# Mutating an antibody against a Hymenobacter response regulator

The target, a response regulator receiver domain-containing protein from Hymenobacter: MLKERHKIFVVDDDPFCLKLMENALRINGFEDVHSFESGATCLNALIEEPDIIFLDQVMDSVSGTDTLKAIKRFNPDIYVVFVSGQQQVEVAVESLKYGAFDYIVKDEQLTSKIGAVLAKILVVRTMLARQKPPRSSRLLSFFNLLSFTFTFLGGLSLFSH

The starting binder, an antibody Fv: VH: EVQLLESGGGLVQPGGSLRLSCAASGFTFSDYNMNWVRQAPGKGLEWVSSIYEDDDDTYYADSLKGRFTISRDNSKNTLYLQMNSLRAEDTAVYYCARDDRAKLDIWGQGTLVTVSS VL: QSVLTQPPSASGTPGQRVTISCTGTSSDIGNMNHMSWYQQLPGTAPKLLIYGTNKRPSGVPNRFSGSKSGTSASLAISGLRSEDFADYYCGTYNLITDKAVFGGGTRLEIK

Predicted complex (target, then binder):
């Protein structure tokens, strides 16, 4: 199955949240999952070439936003999804300007939200592989492709723009 | 056929200025972070400056004390280094280098800057 | 400001194996995963040999290899040849501070 071919990083300084994310990903059929308790350890592991990173918004030493920026500077093709608490939505939306793909609010529907975001990423990756613009314009093309994708998939956009 | 070609080096008096250019070809320039690295005669490599592809953030070695400015023009596939208040210790071959995922995978042949009275 | 320390010279005979060390400080332990090695032949620009501590770019022979242990990285060159006479630099990039640093370089002589 194509899901098993994706390398996924999960970054959260709370070990309990890491276990919740690992389980949610396993339920969604993803088994190549690596967990990190800090932005710094995640950045050190980027040589492993992850496809998708689930990134906690608030972390003590290196913030989720600073970690996102470093990830995108390292390789803008990595899909980063913020995982945030409900009171942090405004910060998560602002952080989308720095290249995050989407965000997920931590609640009892976490497993289904992860599944939905992963499905969207898989669709976008397939479409971008057939239409490969320059990297600097990929963010703009990405927004256009997402709008097209959601129109065909029922009209829902994950970006607040 | 990926290439980087530096130009703009030469002889300059102390206190003077030079602007170096680096022309890129064979790849999508705007997708990559770029660096300047210099090498004084008979010495090792010294990182000078970097500029990022997605937000144009710039970073400099502490030893430069704000005398150099890195910039890029993605429409011309060109990287620049503006060097002001030049000193004898700035005499070096200046290389531009492409940064791909935290490694300098493509280097130009360098341009010599000589600062001498 | 990270400091990477290399021996100033190394030597070997044709066909032998040599290693070149690159030692960082304890603050550089995480950066060792992003260590690169560069070869500079006399009168030429540097060329990437090793990235990510132990990965070879396309076109680099497998007699060049890299490794790490603790705060040290090593470049190993097996089957030494006369054309391996060069200066070798380690370099790392700190993804958090956005600054790069090179070691002082090691001149490899082939006797």
């Amino acid at each position: 199955m194509l899901k098993e071919r994706h390398k996924i990083f999960v970054v959260d300084d709370d070990p309990f949240c890491l276990k919740l994310m690992e389980n949610a990903l396993r339920i969604n059929g993803f088994e190549d999952v690596h967990s990190f308790e800090s932005g710094a350890t995640c950045l050190n592991a980027l040589i492993e070439e992850p496809d998708i990173i689930f990134l906690d918004q608030v972390m003590d030493s290196v913030s989720g936003t600073d970690t996102l920026k470093a990830i995108k500077r390292f390789n803008p093709d990595i899909y980063v999804v913020f995982v945030s608490g409900q009171q942090q939505v405004e910060v998560a939306v602002e952080s989308l300007k720095y290249g995050a793909f989407d965000y997920i609010v931590k609640d009892e529907q976490l497993t289904s939200k992860i599944g939905a975001v992963l499905a969207k990423i898989l669709v976008v990756r397939t479409m971008l592989a057939r239409q490969k613009p320059p990297r600097s314009s990929r963010l703009l093309s990405f927004f256009n492709l997402l709008s097209f994708t959601f129109t065909f998939l029922g009209g829902l956009s994950l970006f607040s723009h | 056929e990926v290439q980087l070609l530096e130009s703009g080096g030469g002889l300059v008096q102390p206190g003077g200025s030079l602007r170096l250019s680096c022309a890129a070809s064979g790849f999508t320039f705007s997708d990559y972070n770029m660096n300047w690295v210099r090498q004084a005669p008979g010495k090792g490599l010294e990182w000078v400056s970097s500029i990022y592809e997605d937000d144009d953030d710039t970073y400099y070695a502490d030893s430069l004390k704000g005398r150099f400015t890195i910039s890029r023009d993605n429409s011309k596939n060109t990287l620049y280094l503006q060097m002001n208040s030049l000193r004898a210790e700035d005499t070096a071959v200046y290389y531009c280098a492409r940064d791909d995922r935290a490694k300098l995978d493509i280097w130009g042949q360098g341009t010599l800057v000589t600062v001498s009275s | 400001q990270s400091v990477l320390t290399q021996p100033p010279s190394a030597s070997g005979t044709p066909g032998q194996r040599v290693t070149i060390s690159c030692t960082g400080t304890s603050s550089d332990i995480g950066n060792m995963n992003h260590m690169s090695w560069y070869q500079q032949l006399p009168g030429t620009a540097p060329k990437l040999l090793i990235y990510g501590t132990n990965k070879r770019p396309s076109g680099v022979p497998n007699r060049f290899s890299g490794s790490k242990s603790g705060t040290s990285a090593s470049l190993a060159i097996s089957g030494l040849r006369s054309e391996d006479f060069a200066d070798y630099y380690c370099g790392t990039y700190n993804l958090i501070t956005d600054k790069a640093v090179f070691g002082g370089g090691t001149r490899l002589e082939i006797k």

The site is mostly helical. At the start, the light chain covers target Ala40, Leu43, Asn44, Leu46 and Ile47, the heavy chain reaches target loop residues Asn75 and Arg135, and both meet target Arg73 and Phe74. Numbering is sequential along each chain and follows no antibody scheme.

All structures and binding changes here are computed predictions, with nothing measured in the lab. Each candidate is compared with its parent, the best design so far.

## 1. Heavy-chain Arg101Trp

Would heavy-chain Arg101Trp leave the antibody binding any differently from the parent? Yes, far more weakly, the prediction says.

In the parent, this CDR-H3 arginine lies against target Phe74 and Asn75. With tryptophan, the antibody cannot be placed reliably on the target. The rigid bulk or the lost charge may be responsible. The parent stays.

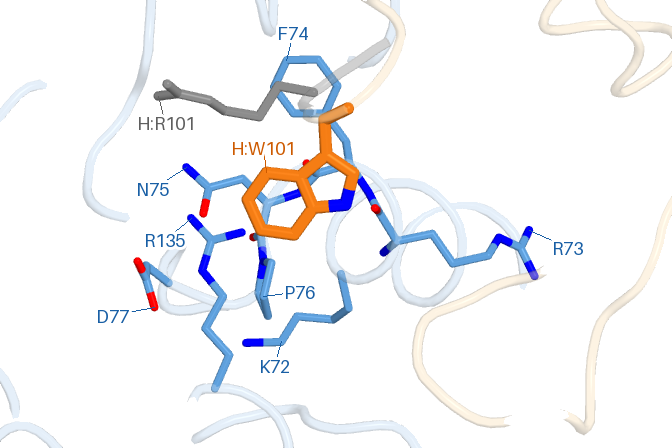
Heavy-chain Arg101Trp laid onto the parent's pose, with the old side chain gray, the new one orange, and target residues including Phe74 and Asn75 blue. Only one of the repeated predictions is pictured each time, with dashes for its possible hydrogen bonds; the text goes by what most predictions agree on, which may be fewer bonds.

## 2. Heavy-chain Arg101Ile and light-chain Gly52Tyr

Do heavy-chain Arg101Ile and light-chain Gly52Tyr improve, impair or maintain binding? They likely impair it greatly.

Isoleucine removes the charge beside target Phe74 and Asn75, while tyrosine adds a large ring where the CDR-L2 glycine only grazes target Ile47. No dependable structure emerges, neither mutation can be singled out, and both are dropped.

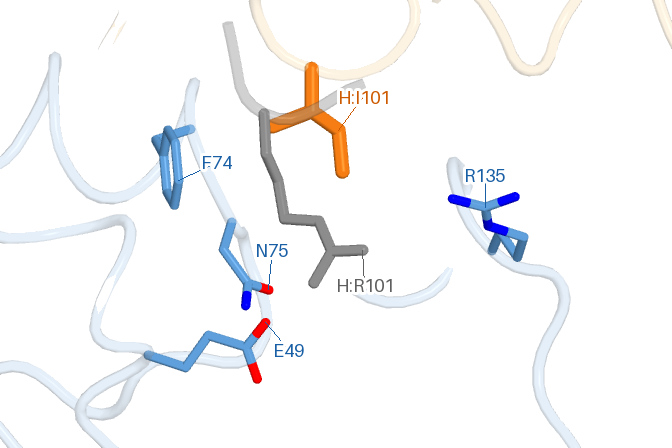
Heavy-chain Arg101Ile with target Glu49, Phe74, Asn75 and Arg135.

## 3. Heavy-chain Arg101Gly and light-chain Asn31Ser

Do heavy-chain Arg101Gly and light-chain Asn31Ser reduce affinity? Yes, predicted affinity falls sharply.

Glycine deletes the side chain resting on target Phe74 and Asn75 and may loosen CDR-H3. Serine shortens a CDR-L1 residue that just brushes target Asn44. The first change looks more drastic, but the modelled complex is too uncertain to apportion blame. Neither is kept.

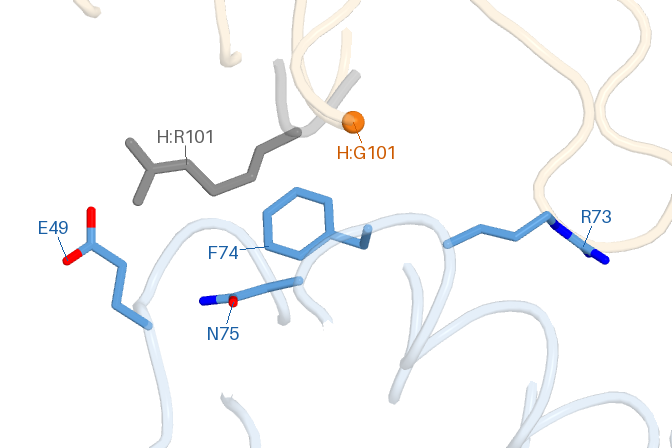
Heavy-chain Arg101Gly with target Glu49, Arg73, Phe74 and Asn75.

## 4. Light-chain Tyr51Phe and Leu95Gly

What's the verdict on light-chain Tyr51Phe with Leu95Gly? Unfavourable, with much weaker binding expected.

The framework tyrosine touches target Ile47, and the CDR-L3 leucine covers target Leu43 and Phe74. Phenylalanine retains the ring, whereas glycine gives up the hydrophobic cover. That loss is a plausible cause, though it is not tested alone and the new contacts are uncertain. The parent stands.

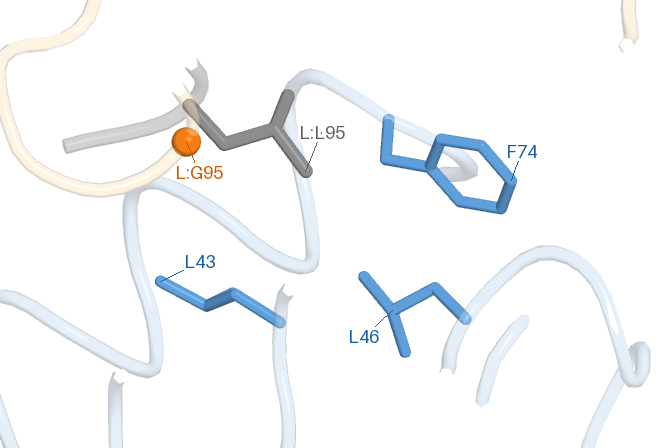
Light-chain Leu95Gly with target Leu43, Leu46 and Phe74.

## 5. Light-chain His34Leu and Gly52Val

Might light-chain His34Leu with Gly52Val make this a weaker binder? Yes, a far weaker one, as modelled.

The histidine hydrogen-bonds to the backbone of target Leu43 and nestles against Leu46, Ile47 and Phe74. Leucine cannot make that bond, and valine may crowd target Ile47. With no trustworthy placement of the antibody, both explanations remain inferences. The pair is discarded.

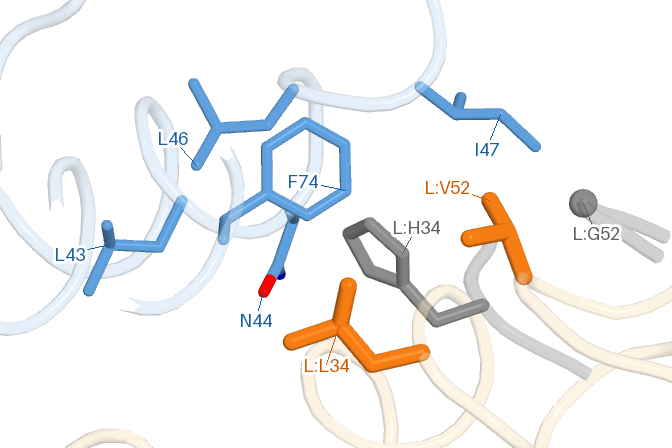
Light-chain His34Leu and Gly52Val with target Leu43, Leu46, Ile47 and Phe74.

## 6. Heavy-chain Asp57Asn and Asp100Leu

Do heavy-chain Asp57Asn and Asp100Leu strengthen binding? No, predicted binding gets much weaker.

Heavy-chain Asp57 forms a salt bridge with target Arg73, and heavy-chain Asp100 skims target Arg135. Removing two negative charges near these arginines probably costs electrostatic attraction, although no reliable complex is available to show it. Both aspartates stay.

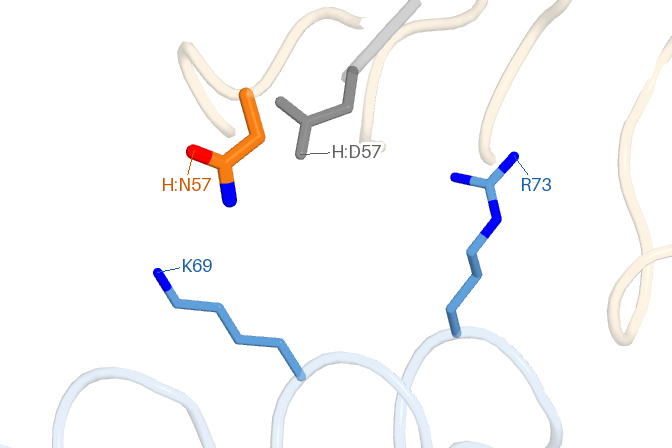
Heavy-chain Asp57Asn with target Lys69 and Arg73.

## 7. Heavy-chain Ala102Gln

Would heavy-chain Ala102Gln make the antibody bind any differently? Yes, it is predicted to bind more weakly.

Both side chains touch target Phe74, so the contacts alone do not explain the decline. A long, polar glutamine may fit less comfortably beside the ring than a small residue. Alanine remains.

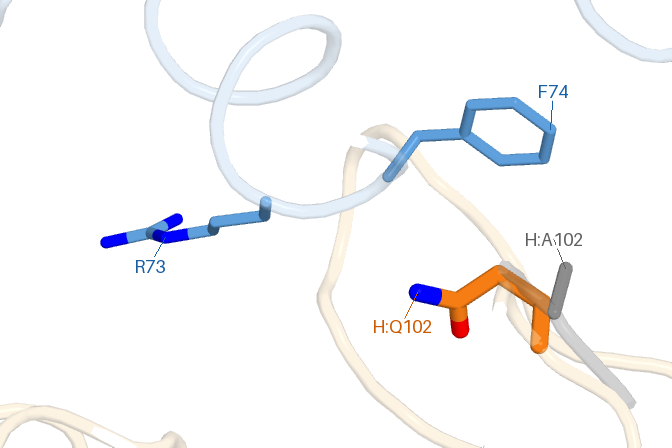
Heavy-chain Ala102Gln with target Arg73 and Phe74.

## 8. Heavy-chain Arg101Lys and light-chain Lys55Arg

Do heavy-chain Arg101Lys and light-chain Lys55Arg improve, impair or maintain binding? They likely improve it, and this candidate becomes the parent.

Heavy-chain Lys101 keeps the contacts with target Phe74 and Asn75 and adds a salt bridge to Glu49. Light-chain position 55 trades packing against target Ile47 for a salt bridge to Glu48. Both swaps preserve positive charge while changing its reach and shape, apparently suiting these glutamates. Their separate contributions are unknown.

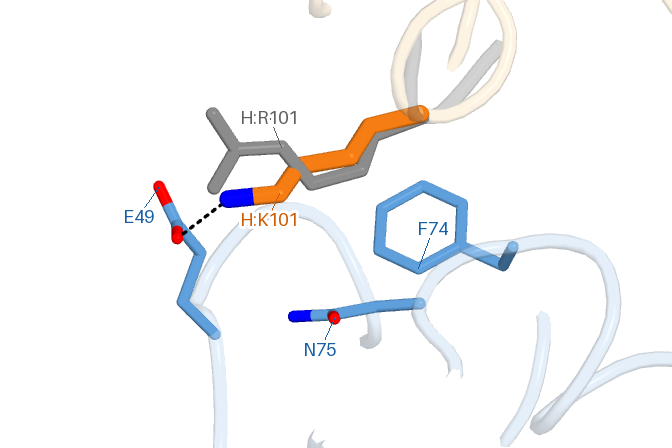
Heavy-chain Arg101Lys with target Glu49, Phe74 and Asn75.

## 9. Light-chain Arg55Ser

Does light-chain Arg55Ser reduce affinity? Yes, computed affinity drops.

The salt bridge to target Glu48 disappears, and the short serine finds no lasting contact. Packing is also lost between heavy-chain Asp31 and target Arg135, and between light-chain Asp98 and target Arg73. This suggests that a long, positive side chain is useful here, and arginine is retained.

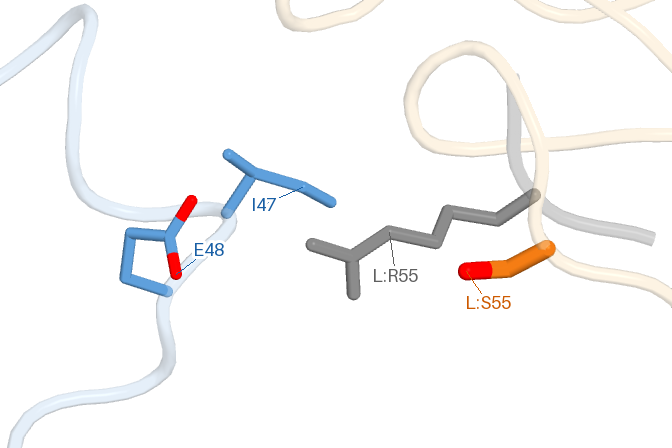
Light-chain Arg55Ser with target Ile47 and Glu48.

## 10. Light-chain Asp98Pro

What's the verdict on light-chain Asp98Pro? Favourable: predicted binding improves, and the mutation is carried forward.

Proline gives up the aspartate's salt bridge to target Arg73 but still rests against that residue, and the backbone of light-chain Leu95 gains a hydrogen bond to it. Heavy-chain Asp31 loses its packing against target Arg135. Proline may hold CDR-L3 in a shape that outweighs these losses.

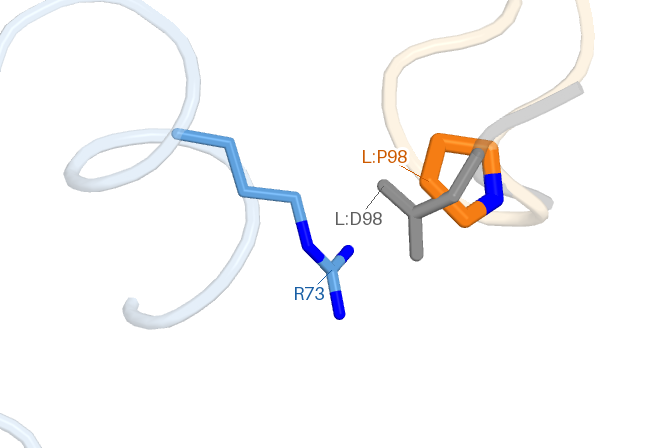
Light-chain Asp98Pro with target Arg73.

## 11. Light-chain Gly52Asp and Leu95Gln

Might light-chain Gly52Asp with Leu95Gln make a weaker binder? Yes, a much weaker one is expected.

Aspartate presses a charge against hydrophobic target Ile47, which glycine hardly reaches. Glutamine still meets target Leu43, but the Phe74 contact and the backbone hydrogen bond to Arg73 go, as does light-chain Asn33's packing against target Asn44.

New salt bridges join heavy-chain Asp31 and Glu53 to target Lys132 and Arg135, respectively. They seemingly cannot offset placing polar groups on a hydrophobic patch, and both mutations are dropped.

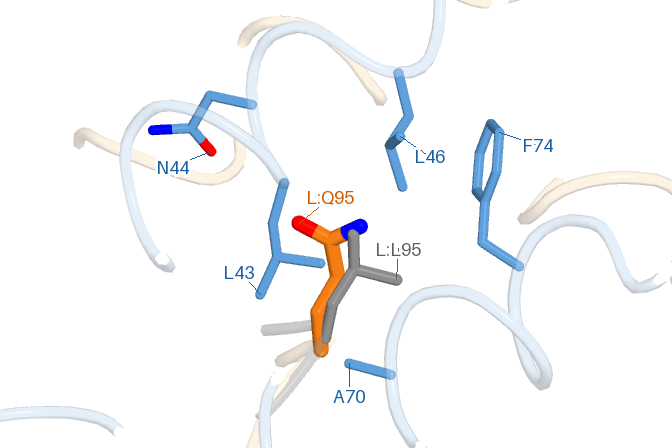
Light-chain Leu95Gln with target Leu43, Leu46, Ala70 and Phe74.

## 12. Heavy-chain Glu53Leu

Does heavy-chain Glu53Leu strengthen binding? Yes, modelled binding strengthens, giving a new parent.

The CDR-H2 glutamate scarcely reaches target Pro76, whereas leucine settles against both Pro76 and Arg135. Proline's ring and arginine's hydrocarbon stem plausibly suit a nonpolar partner. Heavy-chain Asp31 gains packing and a backbone hydrogen bond with target Arg135, and light-chain Met32 meets target Ala40. In exchange, light-chain Asn33 lets go of target Asn44, and light-chain Leu95 loses its bond to target Arg73.

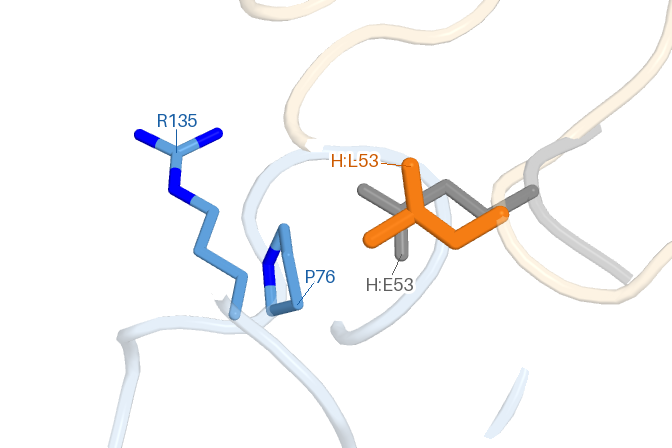
Heavy-chain Glu53Leu with target Pro76 and Arg135.

## 13. Heavy-chain Lys101Tyr

Would heavy-chain Lys101Tyr leave the antibody binding any differently? Yes, far more weakly, by prediction.

Tyrosine still lies against target Phe74 and Asn75 and adds hydrogen bonds to Asp77 and Lys132, but forfeits lysine's salt bridge to Glu49. Light-chain contacts also shift: Arg55 picks up target Glu49, while Met32 and Ile96 lose target Ala40 and Asp66, respectively. The mutated position appears to prefer a flexible, positive side chain, and lysine stays.

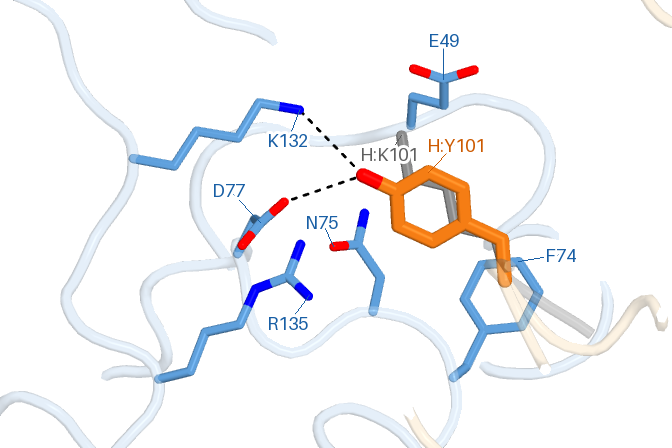
Heavy-chain Lys101Tyr with target Glu49, Phe74, Asn75, Asp77 and Lys132.

## 14. Heavy-chain Tyr59Lys

Does heavy-chain Tyr59Lys improve, impair or maintain binding? It likely maintains it.

Tyrosine lies against target Arg73 and hydrogen-bonds to it, while lysine instead brings a like charge close. That looks costly, so the contacts do not account for the even result. The parent is kept.

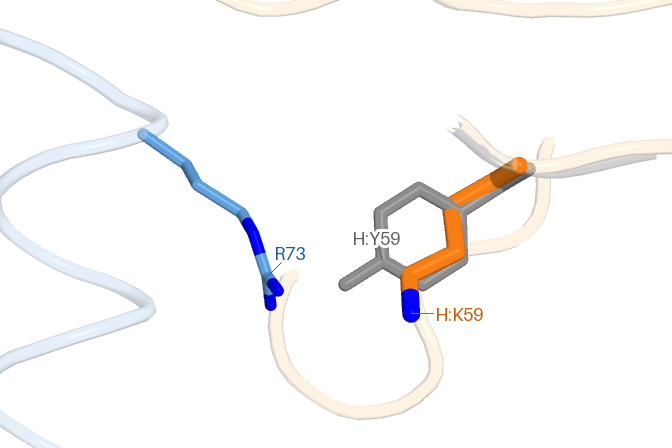
Heavy-chain Tyr59Lys with target Arg73.

## 15. Heavy-chain Ala102Ser

Does heavy-chain Ala102Ser reduce affinity? No, predicted affinity stays about level.

Serine keeps alanine's contact with target Phe74. Light-chain Asn33 regains its hydrogen bond to the backbone of target Asn44, while light-chain Met32 and Ile96 lose target Ala40 and Asp66, respectively. Since serine is also polar, glutamine's earlier trouble may lie in its size. Alanine is retained.

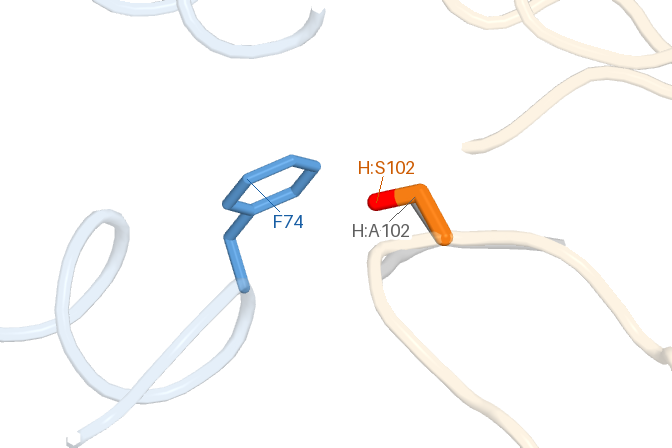
Heavy-chain Ala102Ser with target Phe74.

## 16. Light-chain Pro98Ser

What's the verdict on light-chain Pro98Ser? Neutral, with computed binding essentially unchanged.

Serine replaces proline's packing against target Arg73 with a hydrogen bond. Among other shifts, heavy-chain Asp31 gains a salt bridge to target Arg135, and light-chain Ile96 exchanges target Leu43 for Ala40. Serine's equal showing suggests that proline's rigidity is not essential after all. The parent stays.

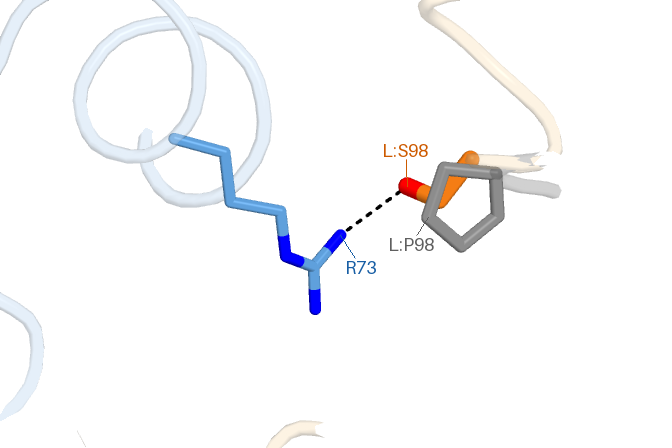
Light-chain Pro98Ser with target Arg73.

## Which design comes out best?

Candidate 12 does, with predicted binding far better than at the start. It carries heavy-chain Glu53Leu and Arg101Lys, and light-chain Lys55Arg and Asp98Pro, and its interface is modelled with confidence.

Its sequence: VH: EVQLLESGGGLVQPGGSLRLSCAASGFTFSDYNMNWVRQAPGKGLEWVSSIYLDDDDTYYADSLKGRFTISRDNSKNTLYLQMNSLRAEDTAVYYCARDDKAKLDIWGQGTLVTVSS VL: QSVLTQPPSASGTPGQRVTISCTGTSSDIGNMNHMSWYQQLPGTAPKLLIYGTNRRPSGVPNRFSGSKSGTSASLAISGLRSEDFADYYCGTYNLITPKAVFGGGTRLEIK

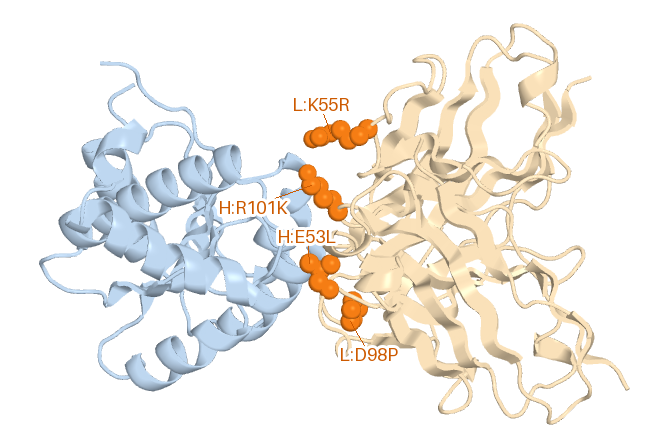
The whole final complex, with the target pale blue, the binder pale orange and the side chains that differ from the start as orange spheres.

## What does this target want from a binder?

The predictions favour long, positive side chains facing target Glu48 and Glu49: arginine at light-chain 55 and lysine at heavy-chain 101. They also favour nonpolar leucine at heavy-chain 53, against target Pro76 and Arg135, and a small residue, alanine or serine, at heavy-chain 102 beside target Phe74.

Over the hydrophobic patch of target Leu43, Ile47 and Phe74, they favour keeping light-chain Leu95, the hydrogen-bonding His34 and the tiny Gly52. At target Arg73, they favour keeping the acidic heavy-chain Asp57. Evidence for these four comes only from paired mutations. Other neighbours of that arginine are more permissive: light-chain 98 takes proline or serine, and heavy-chain 59 takes tyrosine or lysine.

The predictions disfavour uncharged residues at heavy-chain 101, bulk at heavy-chain 102, a short neutral residue at light-chain 55, and stripping the hydrophobic patch of its cover. Extra hydrogen bonds or salt bridges elsewhere are no assurance of stronger predicted binding when those central contacts are lost.